Substitutions in a nanobody modeled against a cyanobacterial translational repressor

The target was the cytotoxic translational repressor of a toxin-antitoxin stability system from Cyanophyceae, possibly a single domain of it: MSIEVRYMRSFLADLRNIEDSAFQYVHNFVFVEFVEKPQLHCLPKLRQIDREGIFYRFTIDNYLIGIELKGEIVKFIRIIPMPDV

The starting binder was a nanobody (VHH): EVQLLESGGGEVQPGGSLRLSCAASGFLFSEAYMSWYRQAPGKQREWVSTIIDDGRTKYAESVKGRFTISRDNAKNTLYLQMSSLRAEDTAVYYCAKLLDEDVVTVSGGGQYYWGQGTLVTVKP

Structure prediction before any mutation:
């Protein structure tokens, strides 16, 4: 079985408003590199955020990217700015 | 069905200029989030530029100030004006359309429909 990658509409909408360096990173890593070799442990600073191991987040620049893992499907959900003070 | 056809590639000298075109059909072009990508021999495909549905443009750091993305909604055509070309710009350039849905199945670039590409060669 291979990992399937999906993107929620909310993720694509969030993408429109991120800073240029993060925008470039998402296009090169999330849309190209990760899709070609979808290995979860390659996601920067990946952390589990729920008890059941379904929801995770990882970090790009000043942004958090939320993902859902169910079976062999990795779904990109949101891009959220890191909280400031 | 979505169709994207790139053209305008060719050989140029360093410092030269070239304009790529992408004829698009099968979707509402004026509302599309359109991008250019490129792939040099032996390298992974990389993002070059995007024009967003509200008209904002974004550029990879390596091409910023040298390349200009634009579109003509009346002709359903995306453009990439390239100038001050360098040897490292040699690649197959792809026109790409971002999907409007929240469904993408793995294989061949995930979230984009791709054209067949047009080759740009910058001679030494």
């Amino acid at each position: 079985m291979s990992i399937e990658v999906r993107y929620m509409r909310s993720f694509l909408a969030d993408l429109r408003n991120i800073e240029d360096s993060a925008f470039q990173y998402v296009h090169n890593f999330v849309f190209v590199e990760f899709v070609e070799k979808p290995q979860l442990h390659c996601l920067p600073k990946l952390r589990q955020i729920d008890r059941e191991g379904i929801f995770y987040r990882f970090t790009i620049d000043n942004y958090l990217i939320g993902i859902e893992l169910k079976g062999e499907i990795v779904k990109f959900i949101r891009i959220i700015p890191m909280p400031d003070v | 069905e979505v169709q994207l056809l790139e053209s305008g590639g060719g050989e140029v000298q360093p410092g030269g200029s070239l304009r790529l075109s992408c004829a698009a059909s099968g979707f509402l072009f004026s509302e599309a989030y359109m991008s250019w990508y490129r792939q040099a021999p032996g390298k992974q495909r990389e993002w070059v530029s995007t024009i967003i549905d509200d008209g904002r443009t974004k550029y990879a750091e390596s091409v910023k100030g040298r390349f200009t993305i634009s579109r003509d909604n009346a002709k359903n055509t995306l453009y990439l004006q390239m100038s001050s070309l360098r040897a490292e710009d040699t690649a197959v350039y792809y026109c790409a359309k971002l999907l409007d849905e929240d469904v993408v199945t793995v294989s061949g670039g995930g979230q984009y429909y791709w054209g067949q590409g047009t080759l740009v060669t910058v001679k030494p």

Residues are numbered sequentially along each chain, not by an antibody scheme. All complexes were modeled, and the binding outcomes were predicted from them rather than measured.

The site combined a helical face of the target, including R16, D20, F23, H27 and F31, with a strand running from E4 to Y7. The binder's CDR1, CDR2 and framework covered the helical face, while CDR3 reached from target F31 toward the strand. Each mutant was made from the running best and compared with it.

The first mutant carried V to P at position 104 in CDR3, where valine grazed target E4 and R6. Predicted binding was stronger, and this became the running best. Proline made the same marginal contacts, while binder E101 gained packing on target M8 and binder K58 and Y112 lost hydrogen bonds. The contacts did not clearly explain the gain, though proline may have stiffened the loop.

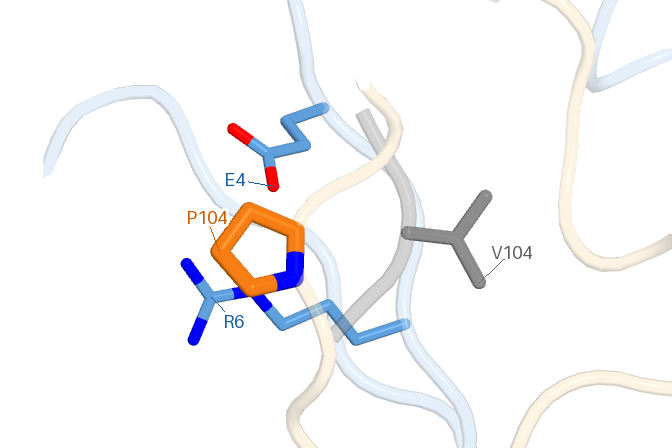
V to P at position 104 near target E4 and R6, with the old side chain in gray overlaid on the new pose, the new one in orange and target residues in blue. Each close-up shows one of several predicted models, with close polar atoms joined by dashes; the text counts only contacts that most of the models share.

In CDR1, Y to I at position 33 replaced a ring that lay against target L15, F23 and H27 and hydrogen-bonded to H27. Predicted binding was much weaker. The binder could not be placed reliably, but isoleucine plausibly lacked both the reach and the hydroxyl that this spot required.

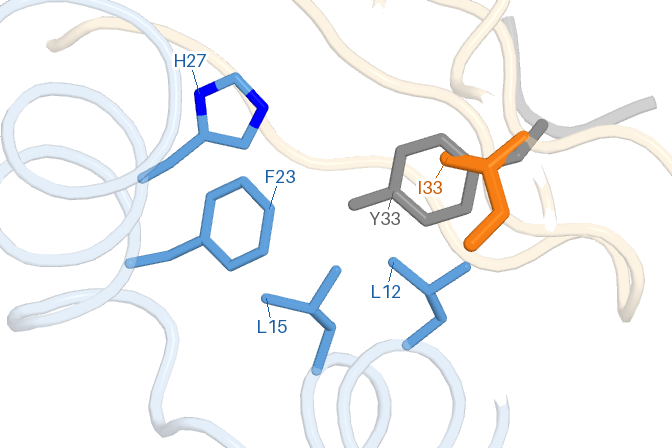
Y to I at position 33, with target L12, L15, F23 and H27.

The next mutant combined I to D at position 52 in CDR2 with T to Y at position 105 in CDR3. Isoleucine had rested on target R16, and the threonine backbone had hydrogen-bonded to target E4. The pair gave far weaker predicted binding. No dependable model of the complex emerged, and neither substitution could be blamed separately.

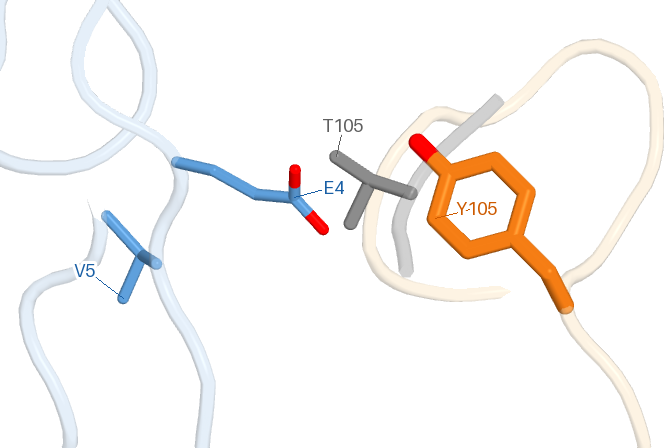
T to Y at position 105, overlaid on the earlier pose beside target E4 and V5.

G to W at position 110 altered a CDR3 glycine that only brushed target V35. Binding was predicted to be much weaker, and the binder's placement was uncertain. The loop may have lacked room for a large side chain, or needed the backbone angles that glycine permits.

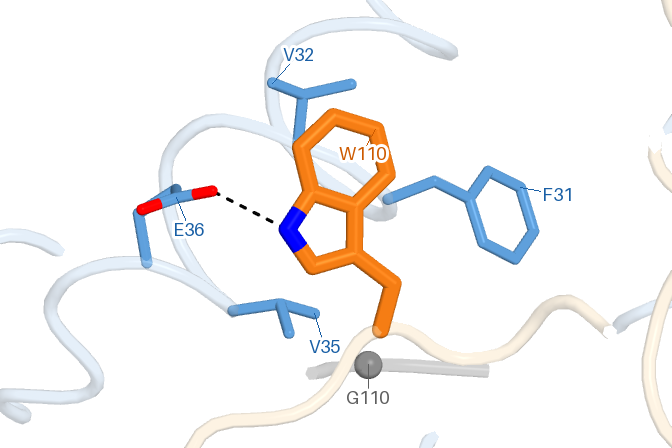
G to W at position 110, with target F31, V32, V35 and E36.

D to N at position 102 and Q to P at position 111 were made together in CDR3. Aspartate had lightly contacted target R6 and K75, while glutamine had lain along target V5, R6 and Y7 and hydrogen-bonded to the V5 backbone. This mutant had stronger predicted binding, and both substitutions were carried forward. Binder N102 hydrogen-bonded to the backbone of target Y7 and packed against Y7 and M8, and binder P111 met the rings of target Y7 and F31. Binder T105 also formed a backbone-to-backbone hydrogen bond with target V5. The loop appeared to fit the strand better, although neither substitution's share was isolated.

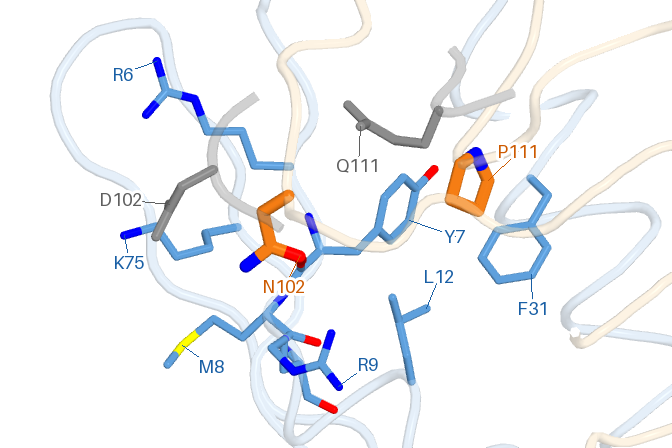
D to N at position 102 and Q to P at position 111, with target residues including R6, Y7, M8 and F31.

G to I at position 110 replaced the glycine, now loosely bordered by target Y7, F31 and V35. Predicted binding became far weaker, with no trustworthy arrangement of the complex. As with tryptophan, crowding or lost backbone freedom was a likely cause.

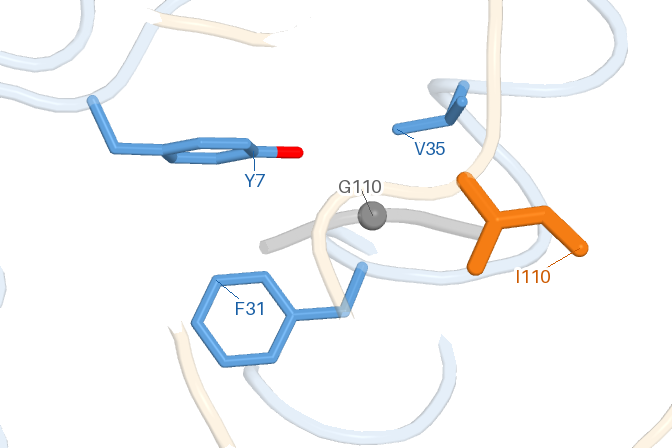
G to I at position 110, overlaid on the earlier pose near target Y7, F31 and V35.

Y to W at position 33 enlarged a residue that then contacted target R16 and F23 and hydrogen-bonded to H27. The result was much weaker predicted binding. Tryptophan reached target L12 and L15 as well, but lost the H27 bond, and binder Y37 and Q44 lost framework contacts. Extra hydrophobic surface apparently could not replace the fit and hydroxyl of tyrosine.

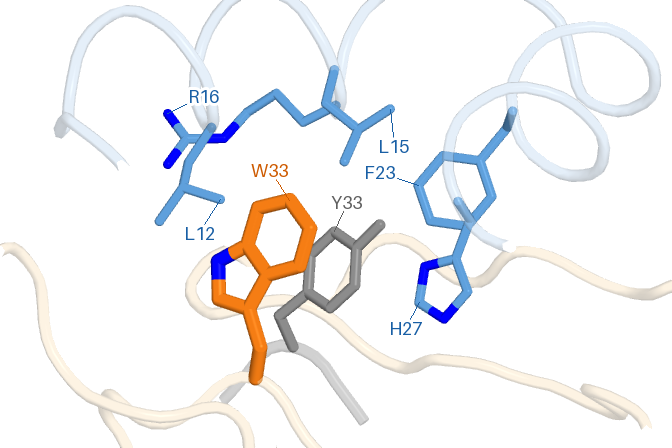
Y to W at position 33, with target L12, L15, R16, F23 and H27.

E to P at position 101 changed a CDR3 residue that had no consistent contact with the target. Predicted binding was essentially unchanged, so the running best was retained. Proline leaned on target R9, but binder N102 lost its hydrogen bond to target Y7, suggesting a tolerant stretch of loop.

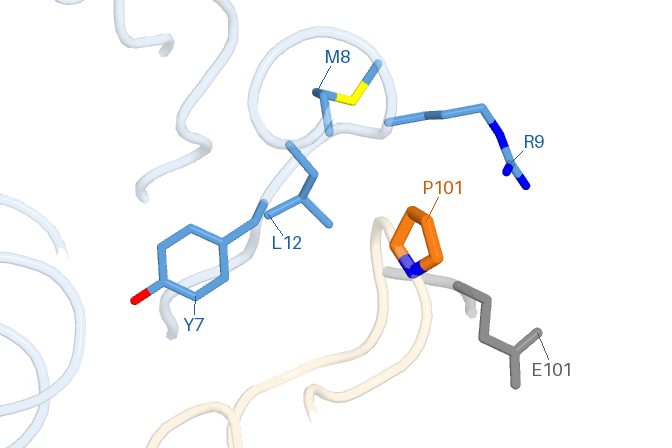
E to P at position 101, with target Y7, M8, R9 and L12.

Y to V at position 33 removed the ring that met target R16 and F23 and the hydroxyl available to H27. Predicted binding was far weaker. Valine scarcely reached target R16, and binder Y37 and Q44 again lost contacts. Together with isoleucine and tryptophan, this suggested that tyrosine helped seat the neighboring framework.

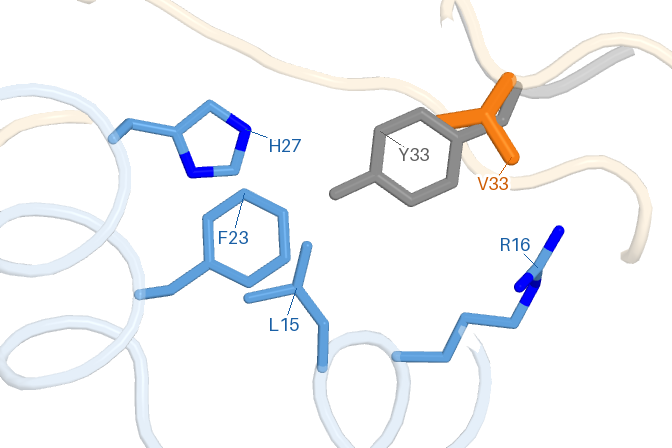
Y to V at position 33, with target L15, R16, F23 and H27.

L to F at position 98 enlarged a CDR3 side chain in faint contact with target L12 and R16. Much weaker binding was predicted. The ring packed against target L15 and F31, while binder N102 lost its bond to target Y7. The contacts alone did not account for so large a loss, but the added bulk may have displaced the loop.

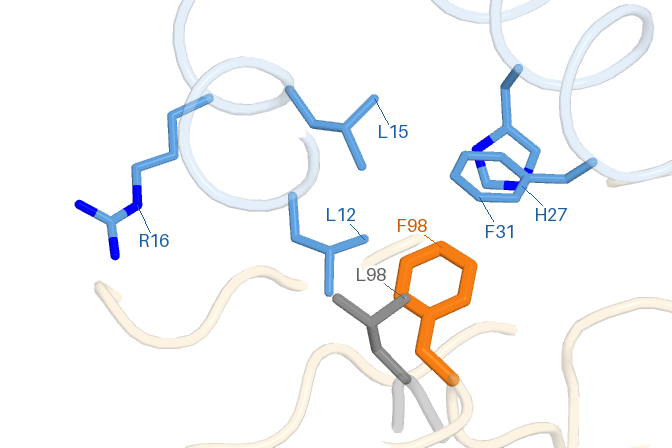
L to F at position 98, with target L12, L15, R16, H27 and F31.

Y to F at position 112 removed the hydroxyl from a CDR3 residue that hydrogen-bonded to target H27 and lay against H27 and F31. Predicted binding was stronger, and the mutant became the running best. Phenylalanine kept the F31 contact, while target H27 gained packing from binder Y33 and a hydrogen bond from binder Y37. Removing the hydroxyl may have freed the histidine for better-placed partners.

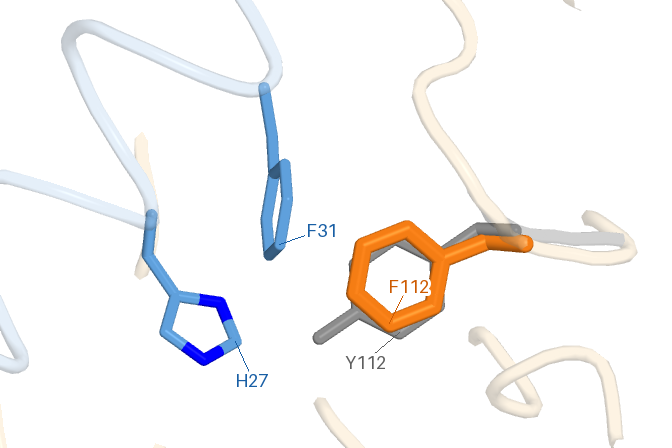
Y to F at position 112, with target H27 and F31.

P to D at position 104 was paired with G to I at position 110. Proline had rested against target E4 and R6, and glycine had skirted target Y7, F31 and V35. Together they made predicted binding much weaker. Aspartate held no stable contact, isoleucine pressed on target F31 and V35, and binder Y37 lost contacts with target H27 and V32. Because this isoleucine had already been harmful alone, the effect of aspartate remained unclear.

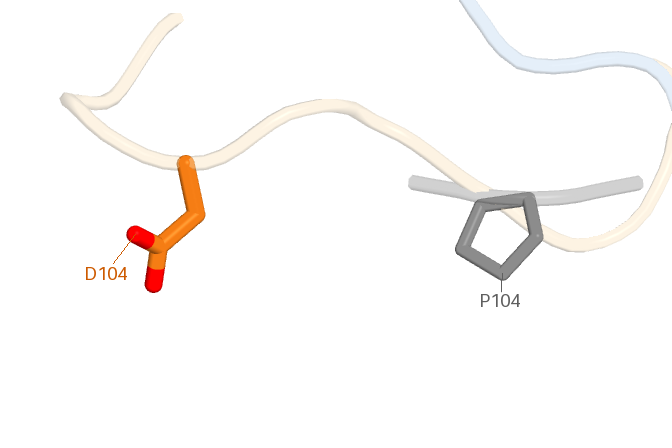
P to D at position 104, with the old binder overlaid on the new pose and no target residue near enough to draw.

S to I at position 35 replaced a small CDR1 residue at the edge of target H27. This mutant's predicted binding was far weaker. Isoleucine found no lasting contact, and binder Y33 lost its interactions with target R16 and F23 and its H27 hydrogen bond, although CDR2 gained contacts. The branched side chain probably disturbed the nearby tyrosine.

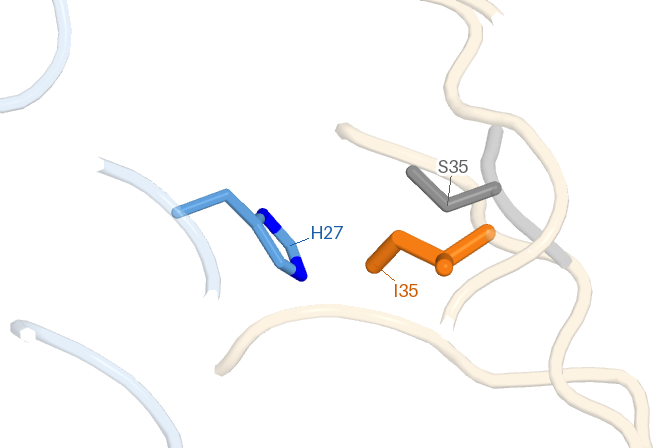
S to I at position 35, with target H27.

N to P at position 102 removed the amide that sat against target Y7 and bonded to its backbone. Predicted binding stayed about the same, and asparagine was kept. Proline contacted target R9 instead, and binder T105 lost its packing on target Y7. The asparagine's hydrogen bond therefore seemed dispensable.

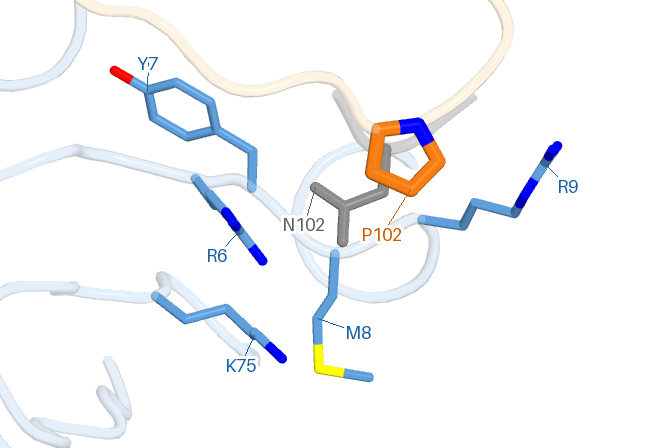
N to P at position 102, with target R6, Y7, M8, R9 and K75.

R to K at position 56 in CDR2 accompanied P to L at position 111. Arginine had hydrogen-bonded to the backbone of target R16, and proline had nestled against target Y7, L12 and F31. Binding was predicted to be far weaker. Lysine preserved the bond, leucine exchanged target L12 for V35, and binder Y33 and Y37 lost contacts. Leucine may have reshaped CDR3, but the substitutions were not tested separately.

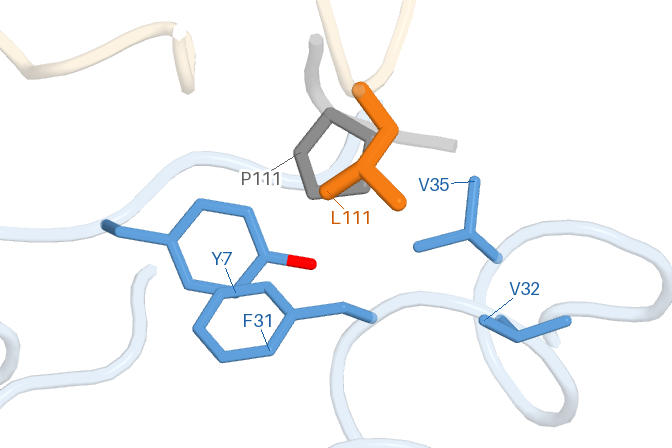
P to L at position 111 near target Y7, F31, V32 and V35, with the old binder overlaid on the new pose.

K to N at position 58 changed a CDR2 lysine that formed a salt bridge with target D20 and lay across F23. Predicted binding was much weaker. The binder shifted, with asparagine hydrogen-bonding to target H27, N28 and the Q24 backbone, and binder Y33 moving from target R16 and F23 to F31. Lysine's charge and long aliphatic stem probably helped hold the interface in register.

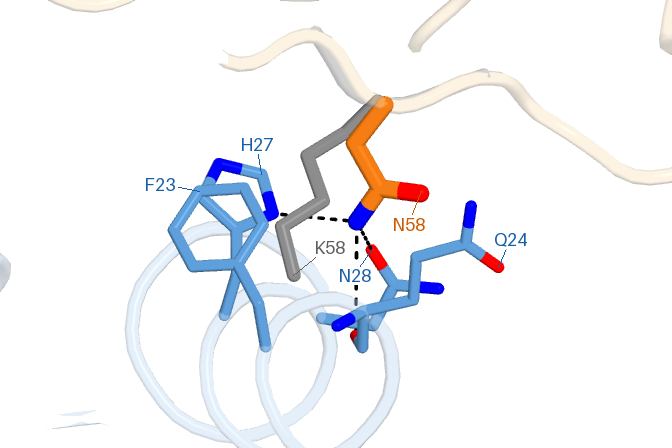
K to N at position 58 near target F23, Q24, H27 and N28, with the old binder overlaid on the new pose.

The best design overall carried D to N at position 102, V to P at position 104, Q to P at position 111 and Y to F at position 112. Its interface was modeled with confidence, and its predicted binding was far stronger than that of the starting binder. Its sequence was: EVQLLESGGGEVQPGGSLRLSCAASGFLFSEAYMSWYRQAPGKQREWVSTIIDDGRTKYAESVKGRFTISRDNAKNTLYLQMSSLRAEDTAVYYCAKLLDENVPTVSGGGPFYWGQGTLVTVKP

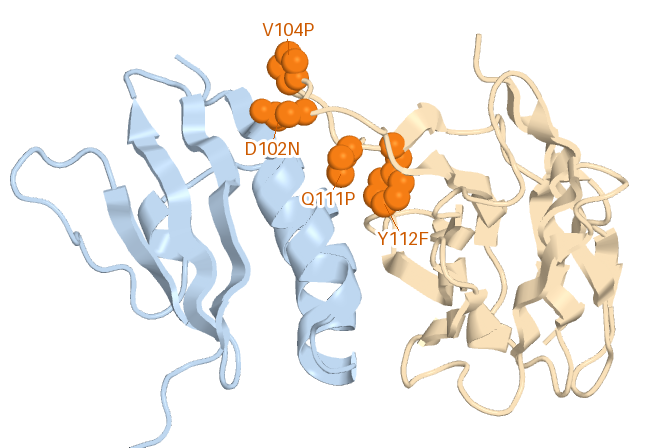
The final complex, with the target in pale blue, the binder in pale orange and the substituted side chains as orange spheres.

On the helical face, the predictions favored tyrosine at binder position 33, against target R16, F23 and H27, and a long, positive side chain at 58, beside target D20 and F23. Binder Y37 and W47 added aromatic packing, and binder D53 and K64 formed salt bridges with target R16 and D20, respectively, although these binder positions were never varied. In CDR3, the predictions favored proline at 104 beside the strand, phenylalanine at 112 on target F31, and proline at 111 on target Y7 and F31 in combination with asparagine or proline at 102. They disfavored replacing binder Y33 or K58 and adding bulk at binder S35, L98 or G110, even where a larger side chain made new contacts.